User: The target is a four helix bundle protein from candidate division NC10.

Target sequence: MSIERFEDLKSWQEARKLVRMVFQLTGGDGFSRNRSLGWQLEEAAVSSMGNVAEAHGRYSFEDKRRLLDIALGSCREVQSHLYVALDQSFMTQQEFEAAYRQTDVVSQLLNGSINNLDRQIARRTPEKSGPRRKTR

Starting minibinder: SFQDKLFEIFDDFMREFHRVAQAGGEDADEQLEEVLAKARAKVAAVVEEAEASSSSSSSSSSAESEGERFFQAMVSFYQRRREQLLAQQ

In silico complex, binder last:
């Protein structure tokens, strides 16, 4: 079934929940001691969400796949920053585990979308005919 | 809620940014700047609204700080994306 709006994508909805969690955490008192870490965590979370939305609007399966792979990388950045924040005592173990689990949820959905795109790319039959879009 | 309103602005901003970037054209850079400017104005309005409706709020600077951090993260992502697109030309 074709999803018409990126807001209807489960991967985007779960990434949005992750962004909410991150901004709640980084708004806490602990992060006042290291706003640079807070910014990095916030940017990584937004990047996971933004790349999902951008991929939805792309024409080519290869562009979609590339952007979703970047979103996965952003999820790993969130996880890495969560460890740093935990080690700095900017969040509780419970808060860390909740955000980490949400990041895993997003990653699993992204992997599913990428696998579907890889199947679509493989079915398209590489191209030996038809005009290529490298004419510029 | 305040976060819900911010995410609505982000959703609209992403939709508009994508539409302009995909359509392209001679004015795309200027149109993208306008999309960013509109998003900034909407965030400022939501922050003002949140401050006005919270008569006993412990800190109006808290809503402003969250709004600014949210906008900065949004701008940082899309400015980096825009620069990547321009470098490919």
């Amino acid at each position: 079934m074709s999803i018409e709006r990126f807001e209807d994508l489960k991967s985007w909805q779960e990434a949005r929940k992750l962004v909410r969690m991150v901004f709640q955490l980084t708004g806490g008192d602990g992060f006042s001691r290291n706003r640079s870490l807070g910014w990095q965590l916030e940017e990584a979370a937004v990047s996971s969400m933004g790349n999902v939305a951008e991929a939805h609007g792309r024409y080519s399966f290869e562009d979609k796949r590339r952007l979703l792979d970047i979103a996965l990388g952003s999820c790993r950045e969130v996880q890495s920053h969560l460890y740093v924040a935990l080690d700095q005592s900017f969040m509780t173990q419970q808060e860390f585990e909740a955000a980490y689990r949400q990041t895993d949820v997003v990653s699993q959905l992204l992997n599913g979308s990428i696998n579907n795109l890889d199947r679509q790319i493989a079915r398209r039959t590489p191209e030996k005919s038809g005009p290529r879009r490298k004419t510029r | 809620s305040f976060q819900d309103k911010l995410f609505e602005i982000f959703d609209d901003f992403m939709r508009e940014f994508h539409r302009v970037a995909q359509a392209g054209g001679e004015d795309a850079d200027e149109q993208l700047e306008e999309v960013l400017a509109k998003a900034r104005a909407k965030v400022a309005a939501v922050v003002e609204e949140a401050e006005a409706s919270s008569s006993s709020s412990s800190s109006s600077s808290s809503a402003e700080s969250e709004g600014e951090r949210f906008f900065q993260a949004m701008v940082s992502f899309y400015q980096r994306r825009r620069e990547q697109l321009l470098a490919q030309q």

Reply: All structures and binding outcomes here come from computational predictions of each mutant's interface, not from measurements.

User: Would p.His18Phe + p.Ser65Asp in the binder help or hurt the interaction?

Reply: It is predicted to help. In binder helix 1, His18 only grazes target Glu54 and Gly57, whereas Phe18 rests against Phe6, Ala53 and Glu54. In helix 3, Asp65 forms a salt bridge with target Arg35, where serine has no lasting partner. Either the nonpolar contact or the charge pair could be responsible. This mutant becomes the template, the best design so far and the base for further changes.

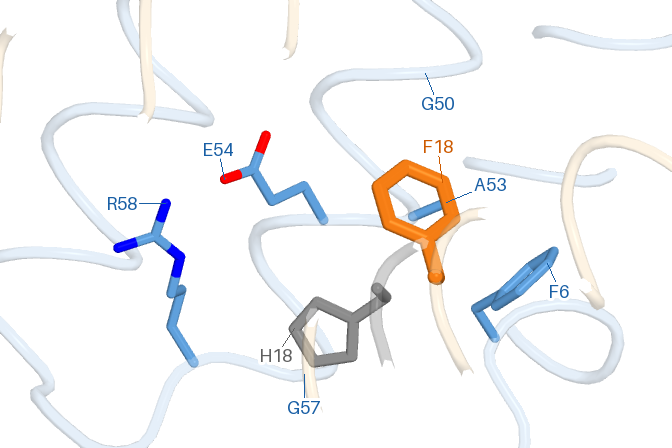
The p.His18Phe change near target Phe6, Ala53 and Glu54, with the old side chain gray, the new one orange and target residues blue. These views use one predicted model apiece and draw its polar contacts as dashes; the discussion ignores those that don't recur across predictions.

User: Is p.Phe18Ser + p.Phe77Ile expected to keep, gain or lose binding?

Reply: It is expected to lose binding. Ser18 gives up the contacts with target Phe6, Ala53 and Glu54, and Ile77 those with Val46 and Gly50. Both smaller side chains probably leave nonpolar surface uncovered, though their effects cannot be separated. The template stays.

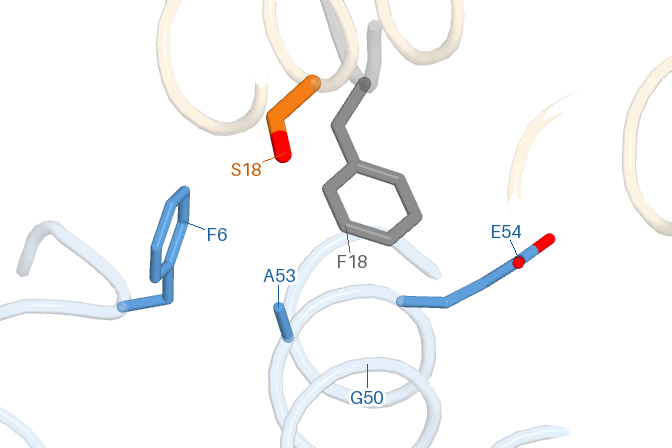
The p.Phe18Ser change beside target Phe6, Ala53 and Glu54.

User: Should p.Arg80Tyr be considered a gain-of-binding mutant?

Reply: No, predicted binding falls. Binder Arg80 forms a salt bridge with target Glu43, while neutral tyrosine merely brushes Ser47, Asn51 and Ile70. The bridge from binder Asp65 to target Arg35 also disappears. The ring apparently offers too little to replace the charge pairing.

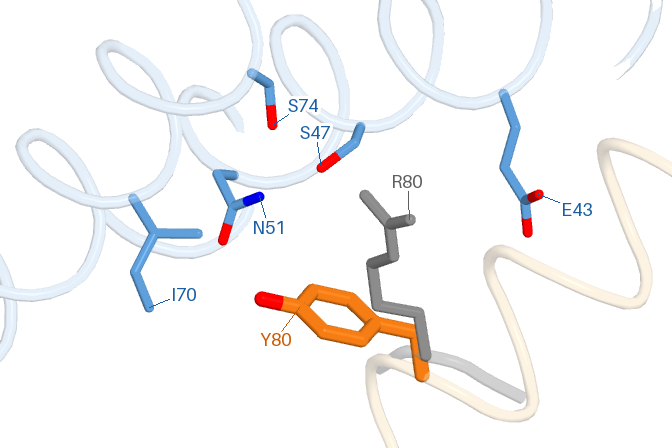
The p.Arg80Tyr change among target Glu43, Ser47, Asn51 and Ile70.

User: Would p.Phe18Val + p.Gln72Arg help or hurt?

Reply: Help, according to the prediction. Val18 keeps target Ala53 and Glu54 but lets go of Phe6, which binder Arg15 now touches. Gln72 has no steady partner, whereas Arg72 lies against target Trp39 and pairs with Glu43. Arginine suits such neighbouring aromatic and acidic groups, although the gain could come from either change. Both enter the template.

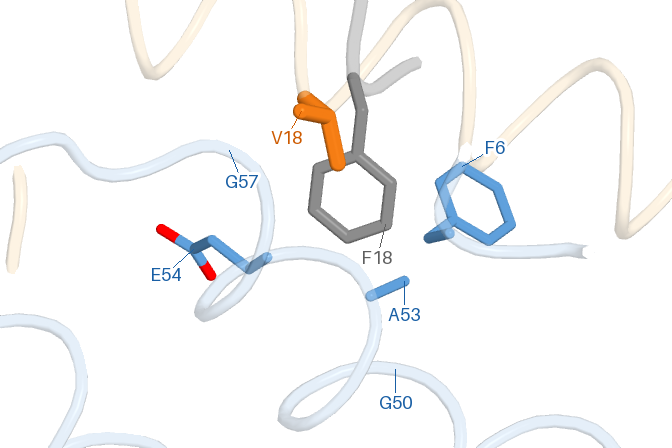
The p.Phe18Val change facing target Phe6, Ala53 and Glu54.

User: Is p.Arg15Pro + p.Gln22Ala likely to keep, gain or lose binding?

Reply: A loss is predicted. Pro15 drops arginine's packing against target Phe6 and Glu7 and its salt bridge to Glu7. Ala22 cannot make glutamine's hydrogen bond to the backbone of target Gly57. Proline may also distort helix 1, which would fit binder Met14 leaving target Phe6 and Gly50.

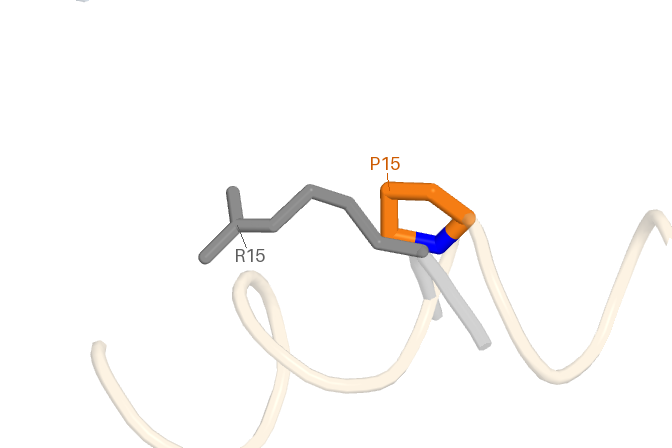
The p.Arg15Pro change, with the old binder laid onto the new pose.

User: Does p.Met14Leu count as a gain-of-binding mutant?

Reply: Yes, it gains predicted binding. Binder Met14 touches target Phe6 and Gly50; leucine keeps both and adds Trp12 and Met49. Its forked tip seems to fill this hydrophobic patch better than methionine's flexible chain. As the only change, Leu14 earns the credit, and it joins the template.

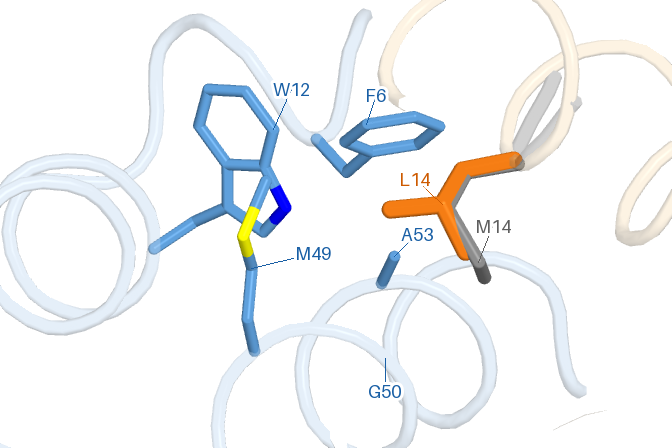
The p.Met14Leu change among target Phe6, Trp12, Met49 and Gly50.

User: Would p.Glu66Met + p.Ser76Lys help or hurt the interaction?

Reply: Neither, really, in the prediction. Met66 reaches target Phe23, where glutamate has no stable contact, and Lys76 sits against target Glu43 as serine does. Binder Arg69 also gains target Phe23, while binder Leu14 loses Trp12. The added contacts bring no clear net benefit, so the template stays.

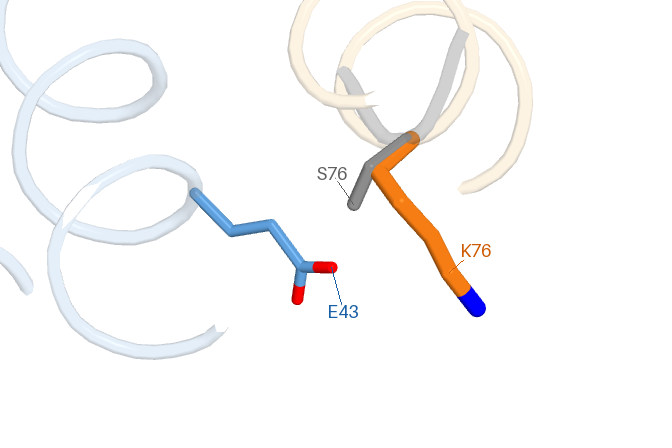
The p.Ser76Lys change beside target Glu43.

User: Should I expect p.Gln3Glu + p.Val18Phe to keep, gain or lose binding?

Reply: Expect a large loss. Glu3 trades glutamine's hydrogen bond and packing with target Arg20 for a salt bridge. Phe18 touches target Ala53 and Glu54, rather than valine's current Phe6 and Ala53, and binder Leu14 loses Trp12, Met49 and Gly50. Phenylalanine is acceptable in the earlier Met14 template, so it may crowd Leu14, one helical turn away.

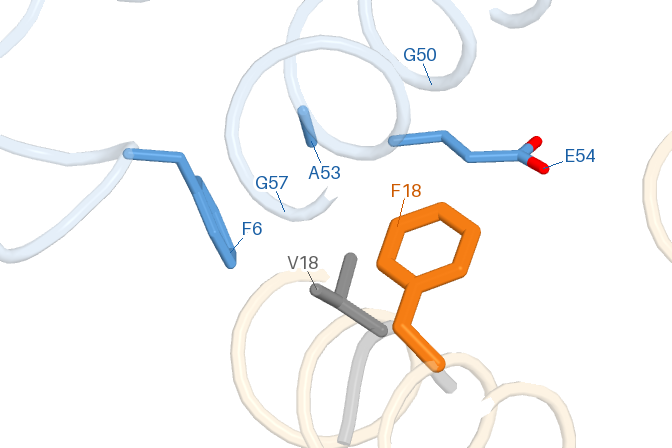
The p.Val18Phe change near target Phe6, Ala53 and Glu54.

User: Is p.Val18Phe + p.Gln22Ile a gain-of-binding mutant?

Reply: No, modelled binding drops sharply. Phe18 again exchanges target Phe6 for Glu54, and binder Leu14 loses target Met49. Ile22 still touches target Gly57, but lacks glutamine's hydrogen bond to it and the contact with Tyr59. The shared phenylalanine suggests that this template dislikes bulk at 18, though neither mutant isolates it.

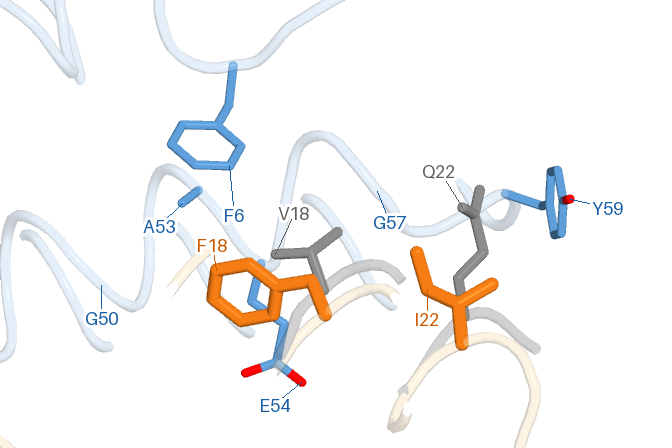
The p.Val18Phe + p.Gln22Ile changes with target Phe6, Ala53, Glu54, Gly57 and Tyr59.

User: Would p.Arg15Pro alone help or hurt?

Reply: It is predicted to hurt badly. Proline retains target Phe6 and removes a like-charge approach to Arg5, but forfeits the Glu7 salt bridge. Next door, binder Leu14 comes away from target Trp12, Met49 and Gly50. Proline lacks the backbone hydrogen that helices bond through, so it plausibly disturbs this whole stretch.

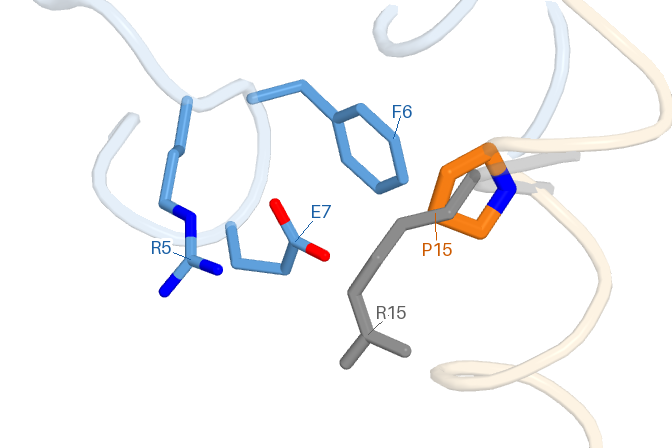
The p.Arg15Pro change beside target Arg5, Phe6 and Glu7.

User: Is p.Ser76Lys by itself expected to keep, gain or lose binding?

Reply: It is expected to keep it. Both side chains rest against target Glu43, and lysine makes no salt bridge despite its charge, perhaps because binder Arg72 and Arg80 already pair with that glutamate. The template keeps serine.

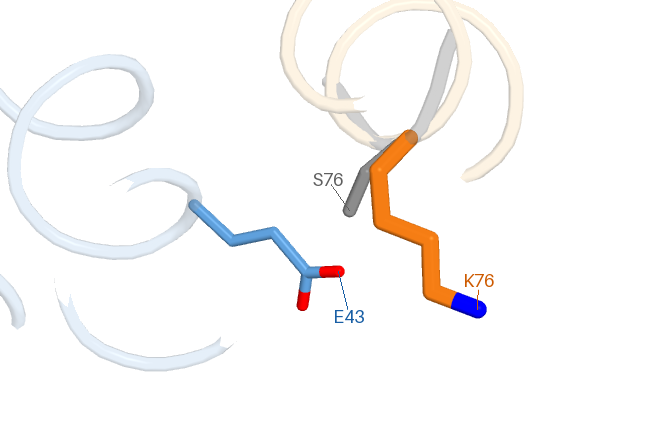
The p.Ser76Lys change next to target Glu43.

User: Should p.Gln3Glu + p.Leu14Ile be considered a gain-of-binding mutant?

Reply: No, computed binding weakens. Glu3 again swaps a hydrogen bond for a salt bridge with target Arg20. Ile14 holds only target Phe6, losing Trp12, Met49 and Gly50. Isoleucine branches closer to the backbone and probably fits this patch less well than leucine, although Glu3 may share the blame.

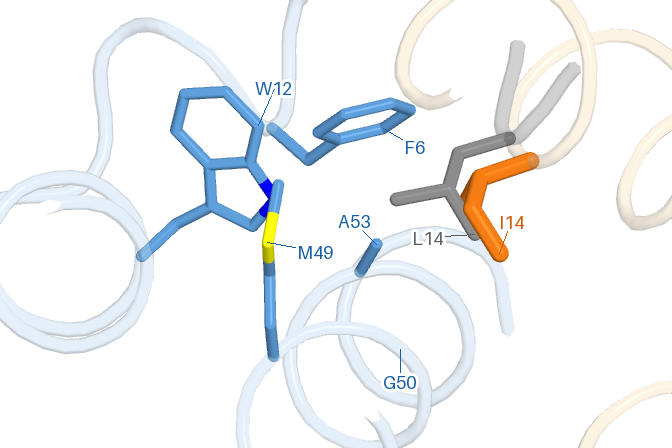
The p.Leu14Ile change among target Phe6, Trp12, Met49 and Gly50.

User: Would p.Glu8Val + p.Arg15Phe help or hurt?

Reply: Hurt, as modelled. Binder position 8 only skims target Arg16 with either residue. Phe15 loses the salt bridge to target Glu7 and hardly reaches Phe6, while binder Leu14 loses Trp12 and Met49. Removing arginine looks the likelier cause, suggesting that its side chain matters even without proline's backbone strain.

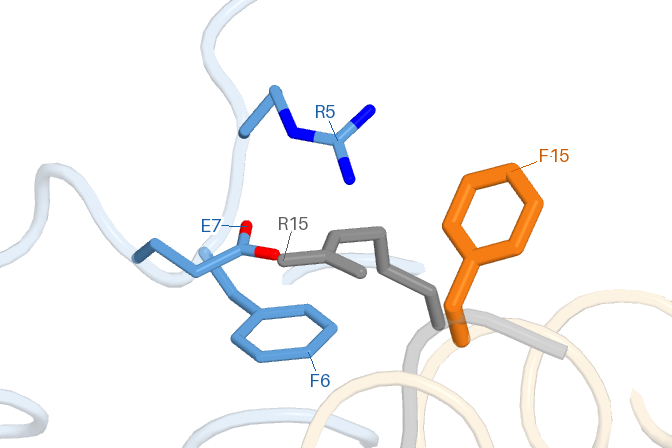
The p.Arg15Phe change near target Arg5, Phe6 and Glu7.

User: Is p.Phe7Lys + p.Phe77Lys likely to keep, gain or lose binding?

Reply: A severe loss is predicted. In the template, Phe7 lies against target Arg16, Val19 and Arg20, and Phe77 against Gly50 and Asn51. The mutant cannot be placed reliably on the target, so its contacts are unknown. Charged groups are presumably costly where those rings pack, especially beside the target's arginines.

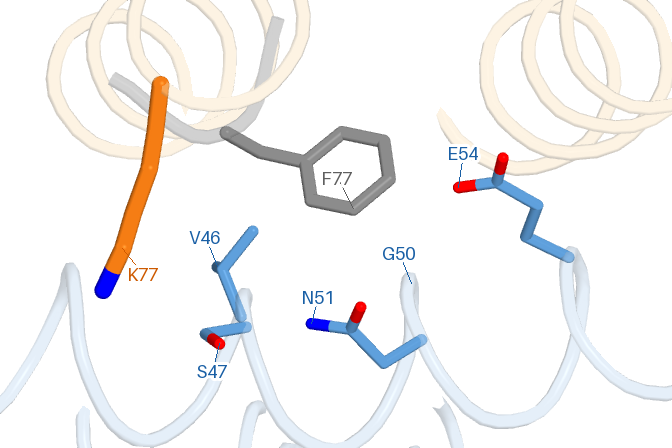
The p.Phe77Lys change, laid onto the template's pose, near target Val46, Gly50 and Asn51.

User: Does p.Gln3Trp + p.Glu66Tyr qualify as a gain-of-binding mutant?

Reply: No, it loses predicted binding. Trp3 touches target Phe23 instead of hydrogen bonding to Arg20, and Tyr66 reaches target Gly27 from a previously unengaged position. The new ring contacts may not repay the loss at Arg20, but the contacts do not settle the cause.

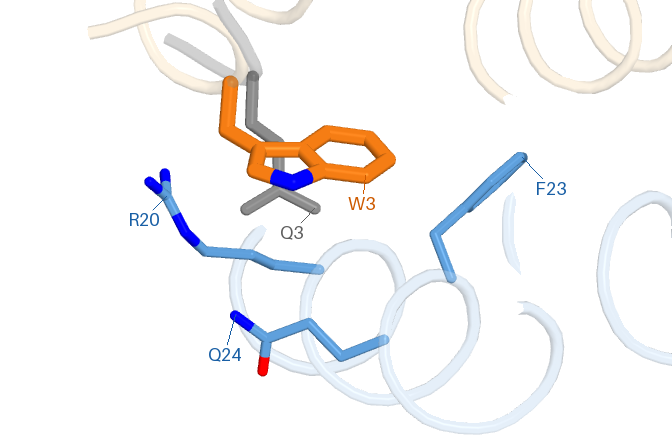
The p.Gln3Trp change beside target Arg20, Phe23 and Gln24.

User: Would p.Arg72Met + p.Phe77Leu help or hurt the interaction?

Reply: It is expected to hurt. Met72 preserves the contact with target Trp39 but cannot form the Glu43 salt bridge. Leu77 touches target Val46 and Gly50 in place of Gly50 and Asn51, and binder Leu14 loses Gly50. The missing charge, the missing ring or both could explain the decline.

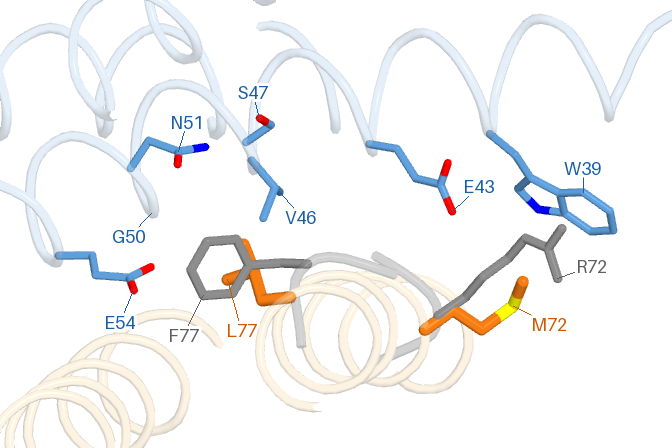
The p.Arg72Met + p.Phe77Leu changes with target Trp39, Glu43, Val46, Gly50 and Asn51.

User: Is p.Ala73Met + p.Ser76Phe expected to keep, gain or lose binding?

Reply: It is expected to lose a great deal. Met73 adds target Val19 and Phe23 to alanine's Glu42 and Val46, while Phe76 stays on Glu43. Over in helix 1, however, binder Gln3 loses its hydrogen bond to target Arg20, and binder Phe7 and Arg15 lose packing against Arg16 and Glu7, respectively. Extra bulk on helix 3 may shift how the whole binder sits.

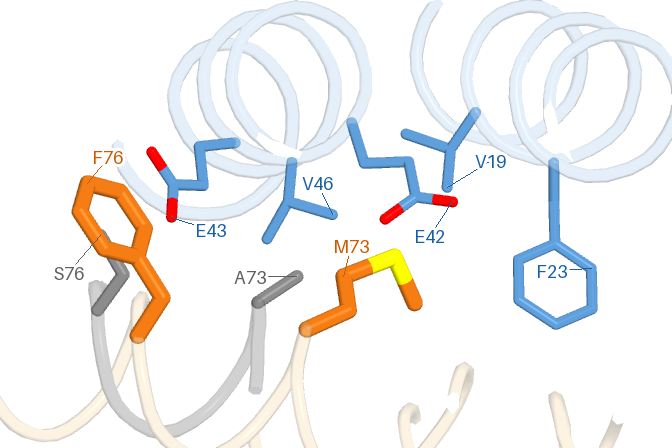
The p.Ala73Met + p.Ser76Phe changes among target Val19, Phe23, Glu42, Glu43 and Val46.

User: Which design comes out best overall?

Reply: The template carrying p.Met14Leu + p.His18Val + p.Ser65Asp + p.Gln72Arg. Its predicted binding is far better than the starting binder's, and its interface is modelled with confidence.

Final sequence: SFQDKLFEIFDDFLREFVRVAQAGGEDADEQLEEVLAKARAKVAAVVEEAEASSSSSSSSSSAEDEGERFFRAMVSFYQRRREQLLAQQ

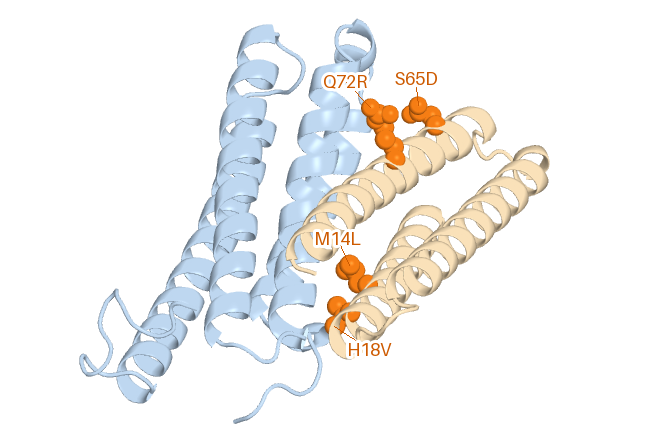
The whole final complex, with the target pale blue, the binder pale orange and side chains that differ from the start as orange spheres.

User: What does this target want from a binder?

Reply: The predictions favor closely fitted nonpolar side chains bordered by complementary charges. On binder helix 1, the clearest preference is leucine at 14, against target Phe6, Trp12, Met49 and Gly50, with a compact valine nearby at 18. Binder Phe7 and Phe77 appear to supply important aromatic packing, though neither is changed alone. Binder Phe10 and Phe70 also pack against the target but are untested.

Among polar contacts, the predictions favor binder Arg15 for target Glu7, Arg80 for Glu43 and, less directly, Arg72 for Trp39 and Glu43. Binder glutamines at 3 and 22 offer hydrogen bonds to target Arg20 and the Gly57 backbone. Untested salt bridges link binder Asp4, Asp11, Arg69 and Arg81 to target Arg20, Arg16, Glu42 and Glu54, respectively. Binder Asp65 is of uncertain value, since its bridge is absent from the final interface.

The predictions argue against proline at binder position 15, removing the arginine salt bridges, and putting lysines in place of the interface phenylalanines. Paired changes also caution against phenylalanine at 18 alongside Leu14, isoleucine at 14, and bulk at 73 and 76 together, although 76 tolerates lysine. Added contacts appear worthwhile only when helix 1 keeps its fit against the target.